Designing an antibody against a rhodanese domain

An arginine near the start of a helix is the most distinctive residue of this site, with a long side chain that ends in a flat, positively charged group. It belongs to our target, a rhodanese domain-containing protein from Erysipelotrichaceae.

The target sequence: MQKQKFDTDQKVELARKNGIDLIDVRDQEEYEKEHIPGAINIRWTEIQNHEVKPGSYLYCNSGRKSEIARQTLAKKNIQTENIGGVHFYSGKLTNESNH

The starting binder, an antibody Fv: VH: EVQLQQSGPELVKPGASVKMSCKASGYNFSRSYIHWVKQKPGQGLEWIGYIYTGSGSTKYNEKFKGKATLTSDKSSSTAYMELSSLTSEDSAVYYCARDGPDEYWGQGTLVTVSA VL: DIVMTQSPATLSVTPGDRVSLSCRASQSILEILHWYRQKSHESPRLLIKYATESVSGIPSRFSGSGSGSDFTLSINSVEPEDVGVYYCQNLYQEPETFGSGTKLEIK

Here is the predicted structure of the unmutated complex.
Amino acid sequence: MQKQKFDTDQKVELARKNGIDLIDVRDQEEYEKEHIPGAINIRWTEIQNHEVKPGSYLYCNSGRKSEIARQTLAKKNIQTENIGGVHFYSGKLTNESNH
Amino acid sequence: EVQLQQSGPELVKPGASVKMSCKASGYNFSRSYIHWVKQKPGQGLEWIGYIYTGSGSTKYNEKFKGKATLTSDKSSSTAYMELSSLTSEDSAVYYCARDGPDEYWGQGTLVTVSA
Amino acid sequence: DIVMTQSPATLSVTPGDRVSLSCRASQSILEILHWYRQKSHESPRLLIKYATESVSGIPSRFSGSGSGSDFTLSINSVEPEDVGVYYCQNLYQEPETFGSGTKLEIK
């Protein structure tokens, strides 16, 4: 069995406990259908146009789009963490708006 | 253990269609990207597109729009690709692959288009 | 489309040699690049992800370097089992594209 590189469950818990921004970089339609509770949506193609706090956690479905987003922000000297994605998350997903 | 088992080889006539399968096991199929890749004999790799099994959303390489159709069935954990209006240029091995930090490939499906 | 250019097309080596395989993208793709080896009659196998990251189960003799548009796969001591075709893949921008491959042969 290959070991999982991401520990998305642990990182989501840390985000809740420590007030770390959790950013879902998927398409809006995917986010609205279901997403990790507490996440805000900023599409990976638009991430450079948004104010992202250093230390924010990024996720998508499998970690690919969030790695692109992380590297895009790193070019702007904004350090973030790719925490993987919904594929690696064992908790319940929500379709509720985050307000 | 993650496995992608593809359907067997196909010998088909020009103008026909073929639908091949990619059955997944060992992981949660309903939240994954399945990519399809073409390889003509003795040649390199061409990306066809993907399907996200959670929503059925697809993305195609423009070169394969109208040629390939990607679908999936969560209840059987199976992804499908249908190739239409076959010509000799479609003779190739077709792979499915699961996207992710751990990437898994099926064994390939050989399609031979022969008059 | 992003064009991935691999060189050399064929590389003939002796076991134990250190070799480097080149991959160049037509524009920056950051480090969003994978390397694969395809042995005869097999599916491709992922060797290196995101230009430099190791993959579980892959021998440590394989390493990747580079960023932006110039990338290198290194094999620090080639073994007979390393015969095959090596591909790089752009995953930064759709359509995802592969290089034409480098065939590694043993003399």

HC and LC mark the binder's heavy and light chains, each numbered sequentially, and residues without either prefix are the target's. All structures and binding outcomes here come from computational prediction, not measurement. Each trial makes replacements in the template, the best design so far.

Trial 1 pairs HC Y27N in CDR-H1 with LC I32F in CDR-L1. Carrying these replacements, the binder is predicted to attach less firmly. One removes an aromatic ring and the other adds one, but neither this variant nor the starting design can be placed reliably on the target, so contacts offer no explanation.

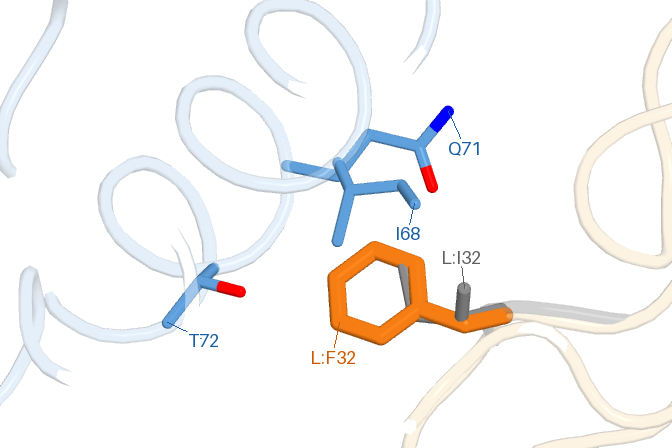
LC I32F near target Ile68, Gln71 and Thr72, with the old binder laid onto the new pose, the old side chain gray, the new one orange and target residues blue. In every panel, a dashed line is a polar contact in that particular model; the text follows the consensus of the predictions, so the two can differ.

Trial 2 makes LC L91V in CDR-L3. It would seem that this leaves predicted affinity lower. Valine is shorter than leucine and branches closer to the backbone, but with the binding geometry still uncertain, we cannot say what it loses. The starting design remains the template.

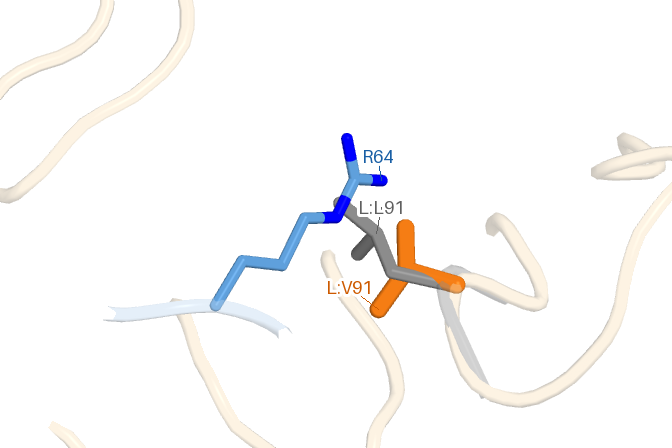
LC L91V beside target Arg64.

Trial 3 puts HC N28T and HC Y50N on the binder: predicted binding goes up against the template. A credible pose now appears, in which HC Thr28 of CDR-H1 grazes His87 and HC Asn50 of CDR-H2 just reaches Arg64. Such faint contacts hardly explain the gain, and neither replacement can take the credit alone. Both are carried forward.

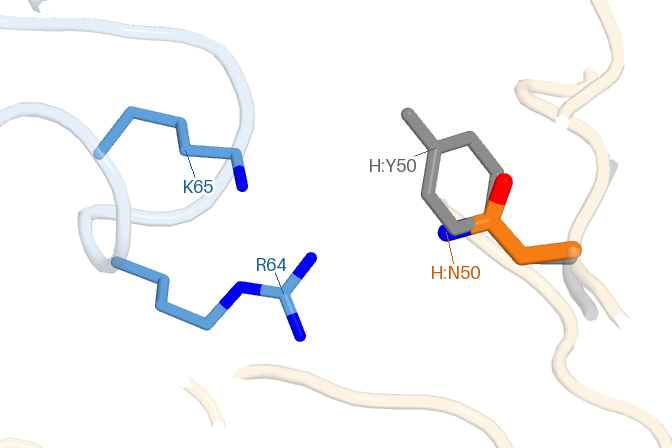
HC Y50N with target Arg64 and Lys65.

Trial 4 builds the HC Y33E variant from the template. It is predicted to be by far the stronger binder. In CDR-H1, the glutamate hydrogen-bonds to Asn61 and rests against it, just as the tyrosine does. The differences lie nearby: HC Arg31 gains a hydrogen bond to the Gly91 backbone, and HC Tyr52 gives up its hydrogen bond to Asn61 while settling against Val86. Perhaps the smaller side chain lets the neighbouring residues seat better. This variant becomes the template.

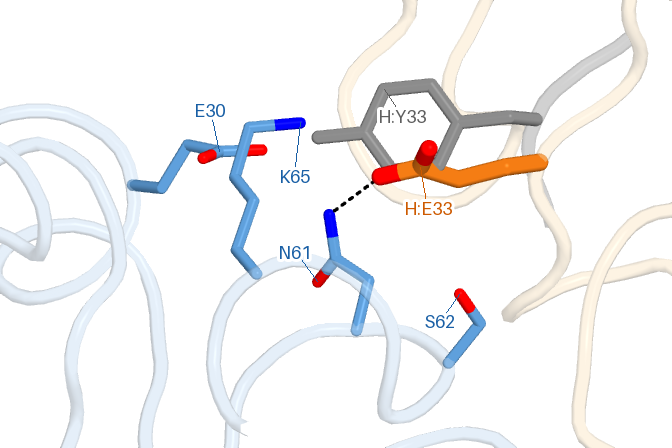
HC Y33E among target Glu30, Asn61, Ser62 and Lys65.

Trial 5 combines HC H35W in CDR-H1 with HC P101L in CDR-H3. With both, the binder is expected to attach about as firmly as before. The tryptophan loses the histidine's hydrogen bond to Arg64, and the leucine lies against Ser62, His87 and Phe88, where the proline meets Phe6 and Phe88. CDR-H3 also loses hydrogen bonds to Ser62 and His87, while polar contacts to Glu34, Arg64 and Lys65 form elsewhere. Gains and losses may cancel, and the template stays.

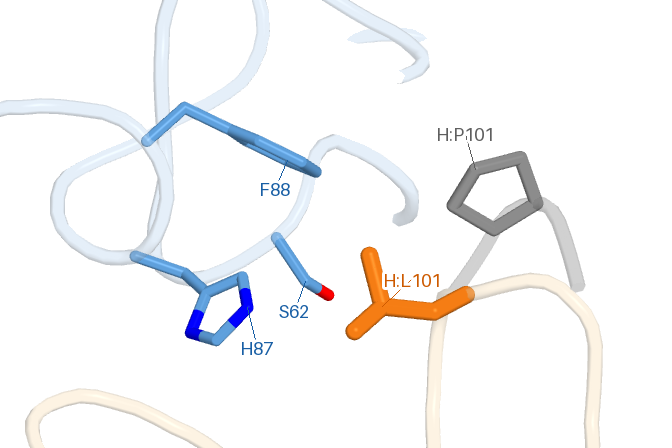
HC P101L with target Ser62, His87 and Phe88, the old binder laid onto the new pose.

Trial 6 makes LC L30M in CDR-L1. This appears to leave computed affinity lower. Methionine keeps the leucine's contacts with Gln71 and Lys75 and adds Ile68. Elsewhere, polar contacts to Glu34 and Lys65 appear, but HC Asp99 stops pressing against Arg64. That loss, or the cost of ordering a flexible side chain, may outweigh the additions. The leucine stays.

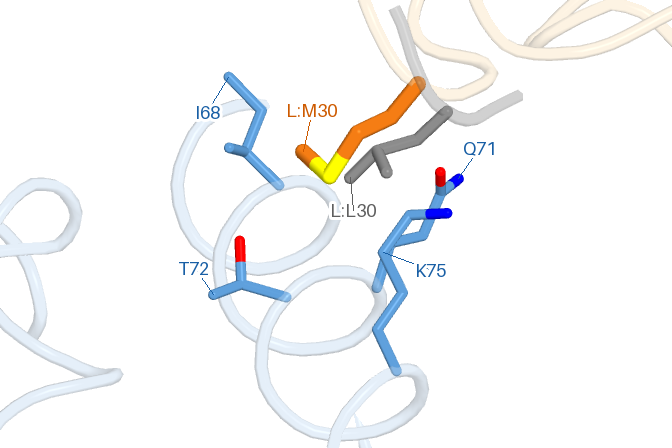
LC L30M with target Ile68, Gln71, Thr72 and Lys75.

Trial 7 places LC L30Y on the binder: modelled binding is down against the template. The tyrosine finds no lasting partner, whereas the leucine lies against Gln71 and Lys75. The pose shifts, and although HC Tyr52 gains contact with Glu34 and HC Arg31 a backbone bond with His87, HC Arg98 leaves His87 and LC Glu31 loses its backbone hydrogen bond to Gln71. The rigid ring probably fits this helix face poorly, and it is not kept.

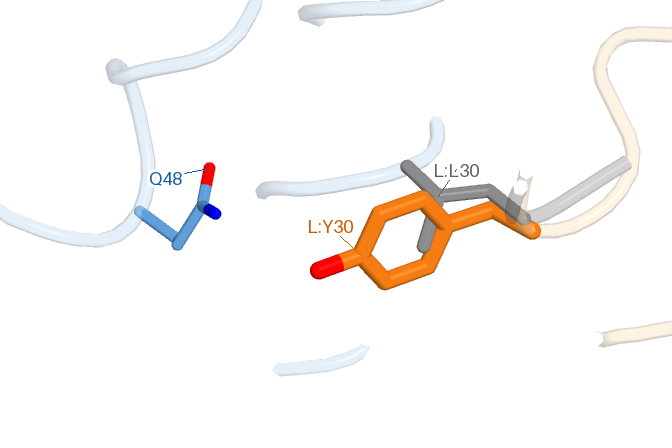
LC L30Y with target Gln48, the old binder laid onto the new pose.

Trial 8 derives the HC H35R variant from the template. It is predicted to be neither clearly stronger nor weaker. A hydrogen bond to Arg64 gives way to a positive charge close to that arginine, which should be unfavourable. LC Ile32 also loses touch with Gln71, but the backbone of LC Leu91 gains a hydrogen bond to Arg64, which may compensate. The template is unchanged.

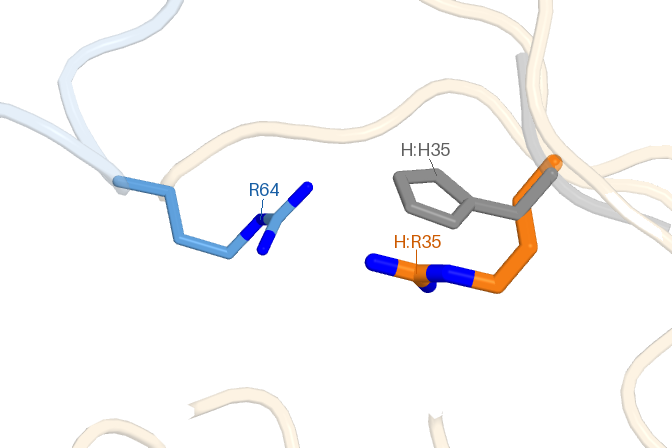
HC H35R beside target Arg64.

Trial 9 makes HC Y52D in CDR-H2. Carrying it, the binder is predicted to hold on with about equal firmness. The tyrosine's packing against Asn61 and Val86 is exchanged for a hydrogen bond from the aspartate to His87, and CDR-H1 rearranges its contacts around Val86 and His87. A polar bond can apparently stand in for the ring, but without a gain the tyrosine stays.

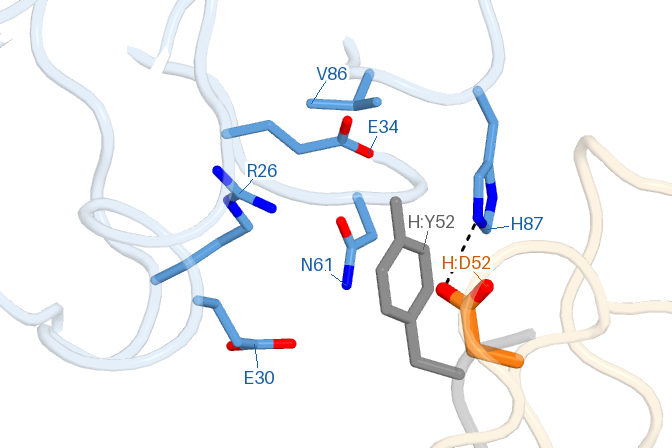
HC Y52D with target Glu34, Asn61, Val86 and His87.

Trial 10 joins HC G26R in CDR-H1 to HC Y52N. It would seem that the pair lowers predicted affinity. HC position 26 makes no stable contact as either glycine or arginine. The asparagine hydrogen-bonds to Glu30 instead of covering Asn61 and Val86. HC Glu33 gains a salt bridge with Lys65, but HC Arg31 loses its hydrogen bonds to His87 and Gly91. That loosening may be the cost, though we cannot assign it to either replacement. Neither is kept.

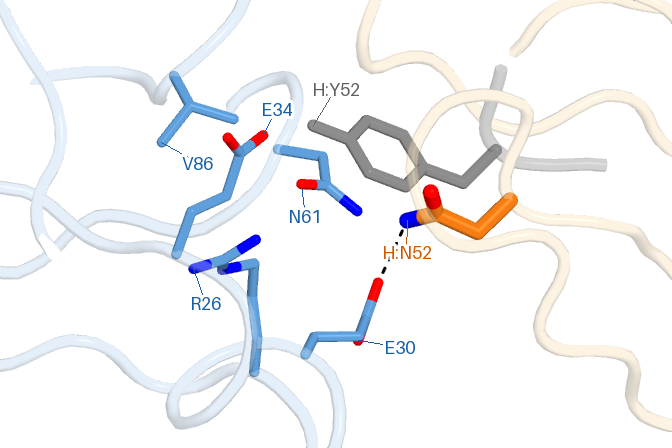
HC Y52N with target Glu30, Glu34, Asn61 and Val86.

Trial 11 sets HC Y52R on the binder: computed binding falls against the template. The arginine forms a salt bridge with Glu30 but abandons Asn61 and Val86. Farther away, LC Glu96 pairs with Lys65, while HC Pro101 leaves Phe6 and LC Ile32 leaves Gln71. Exposed salt bridges compete with water, and these may not repay the lost packing. The template keeps its tyrosine.

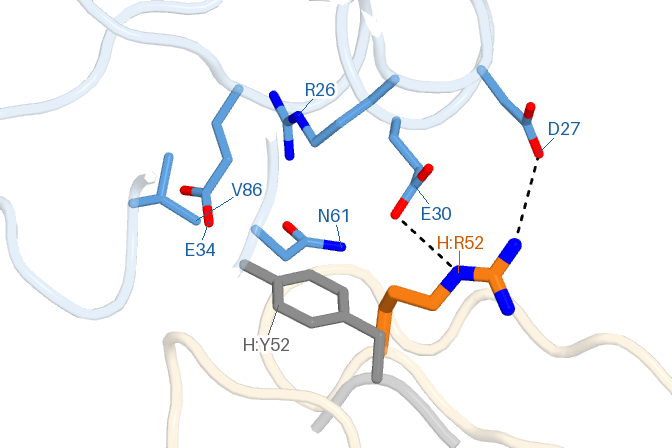
HC Y52R with target Glu30, Glu34, Asn61 and Val86.

Trial 12 builds a variant with HC N50Y and, in CDR-L3, LC E96D. It is predicted to be the stronger binder. HC Asn50 has no persistent contact in the template, whereas the restored tyrosine reaches Lys65 with a hydrogen bond. The shorter LC Asp96 preserves the salt bridge with Arg64. In addition, HC Glu33 pairs with Lys65, HC Tyr52 hydrogen-bonds to Glu34, and HC Arg31 bonds with His87 backbone to backbone. The tyrosine's reach plausibly helps, but the replacements are not tested separately. Both enter the template, undoing part of trial 3: a replacement accepted in a pair need not be useful in itself.

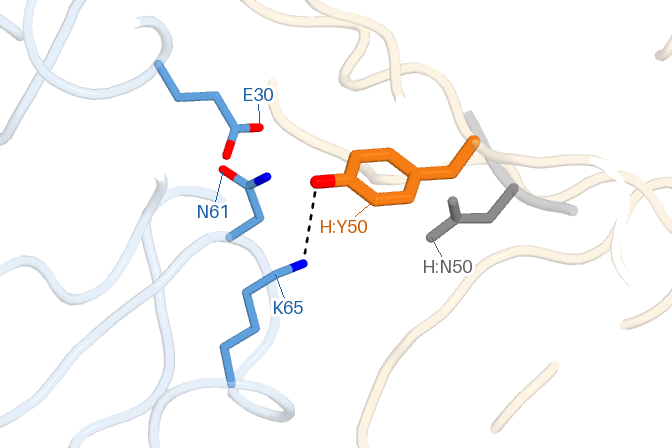
HC N50Y with target Glu30, Asn61 and Lys65.

Trial 13 makes HC P101T. With this replacement, the binder is expected to attach about as firmly as the template. Threonine keeps the contact with Phe88 and trades Phe6 for Lys5. The backbone-to-backbone bond of HC Arg31 with His87 and the contact of HC Ser55 with Glu34 disappear, but so does a close approach between the negative HC Glu33 and target Glu30. These effects may balance, and the proline stays.

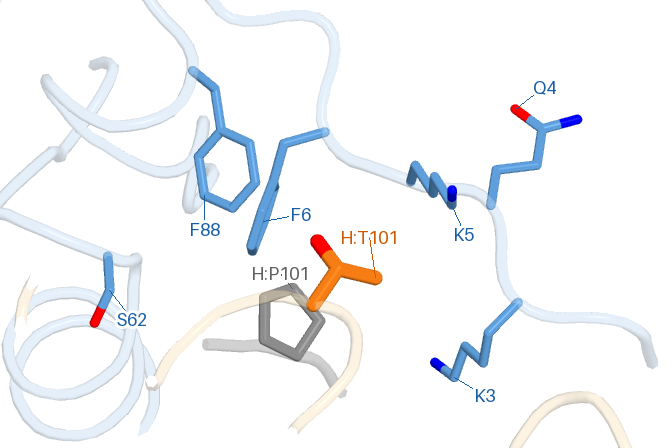
HC P101T with target Lys5, Phe6, Ser62 and Phe88.

Trial 14 combines LC L30Y with LC E94I in CDR-L3. Together they appear to leave modelled affinity lower. The tyrosine touches Lys75 but loses Gln71, and the uncharged isoleucine cannot keep the glutamate's salt bridge with Lys65. Either loss could matter, and the first agrees with trial 7. Neither replacement is adopted.

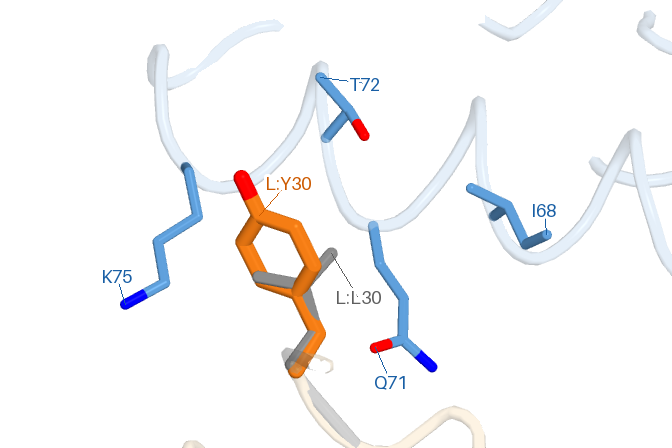
LC L30Y with target Ile68, Gln71, Thr72 and Lys75.

Trial 15 puts HC R98T on the binder, at the base of CDR-H3: predicted binding rises against the template. The arginine only brushes His87, and the threonine has no regular contact with the target. HC Thr28 now settles against His87, while HC Arg31 loses its backbone-to-backbone bond there. Removing a long, charged side chain may give CDR-H1 room to adjust, though the contacts explain the gain only weakly. The replacement is kept.

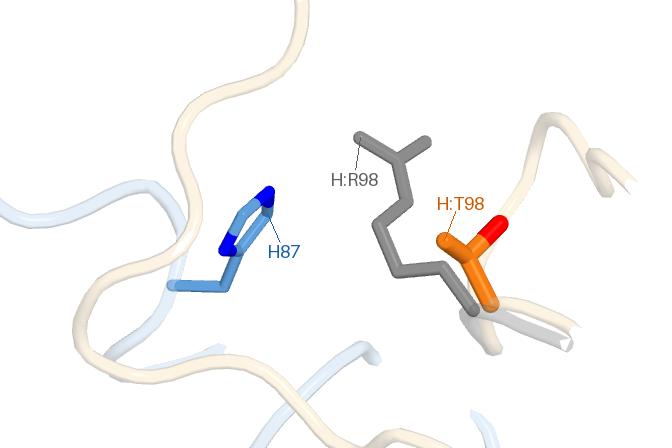
HC R98T near target His87.

The best design overall comes from trial 15 and differs from the start by HC N28T, HC Y33E, HC R98T and LC E96D. It is predicted to bind far better than the starting antibody, with a confidently modelled interface.

Its sequence: VH: EVQLQQSGPELVKPGASVKMSCKASGYTFSRSEIHWVKQKPGQGLEWIGYIYTGSGSTKYNEKFKGKATLTSDKSSSTAYMELSSLTSEDSAVYYCATDGPDEYWGQGTLVTVSA VL: DIVMTQSPATLSVTPGDRVSLSCRASQSILEILHWYRQKSHESPRLLIKYATESVSGIPSRFSGSGSGSDFTLSINSVEPEDVGVYYCQNLYQEPDTFGSGTKLEIK

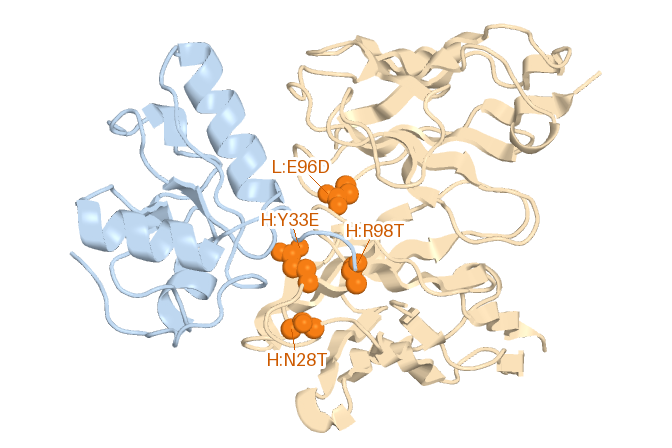
The whole final complex, with the target pale blue, the binder pale orange and the side chains that differ from the start as orange spheres.

What, then, does this target want? The predictions favour acidic side chains at HC 99 and LC 96 to pair with Arg64, with LC Leu91 alongside and HC Tyr50 reaching Lys65. At Asn61 they strongly prefer glutamate to tyrosine at HC 33, next to an HC Tyr52 that spans Glu34, Asn61 and Val86. The target loop around His87 is held by HC Tyr27, HC Thr28 and HC Arg31, with a small threonine preferred at HC 98, while HC Pro101 meets Phe6 and Phe88. Along the helix from Glu67 to Lys75, LC Leu30, LC Ile32 and LC Tyr92 supply nonpolar packing.

The predictions argue against methionine or tyrosine at LC 30, arginine at HC 52 and, at least in the starting design, valine at LC 91. They also caution against giving up existing packing for a new salt bridge, or assuming that a side chain that touches more of the target makes a better binder.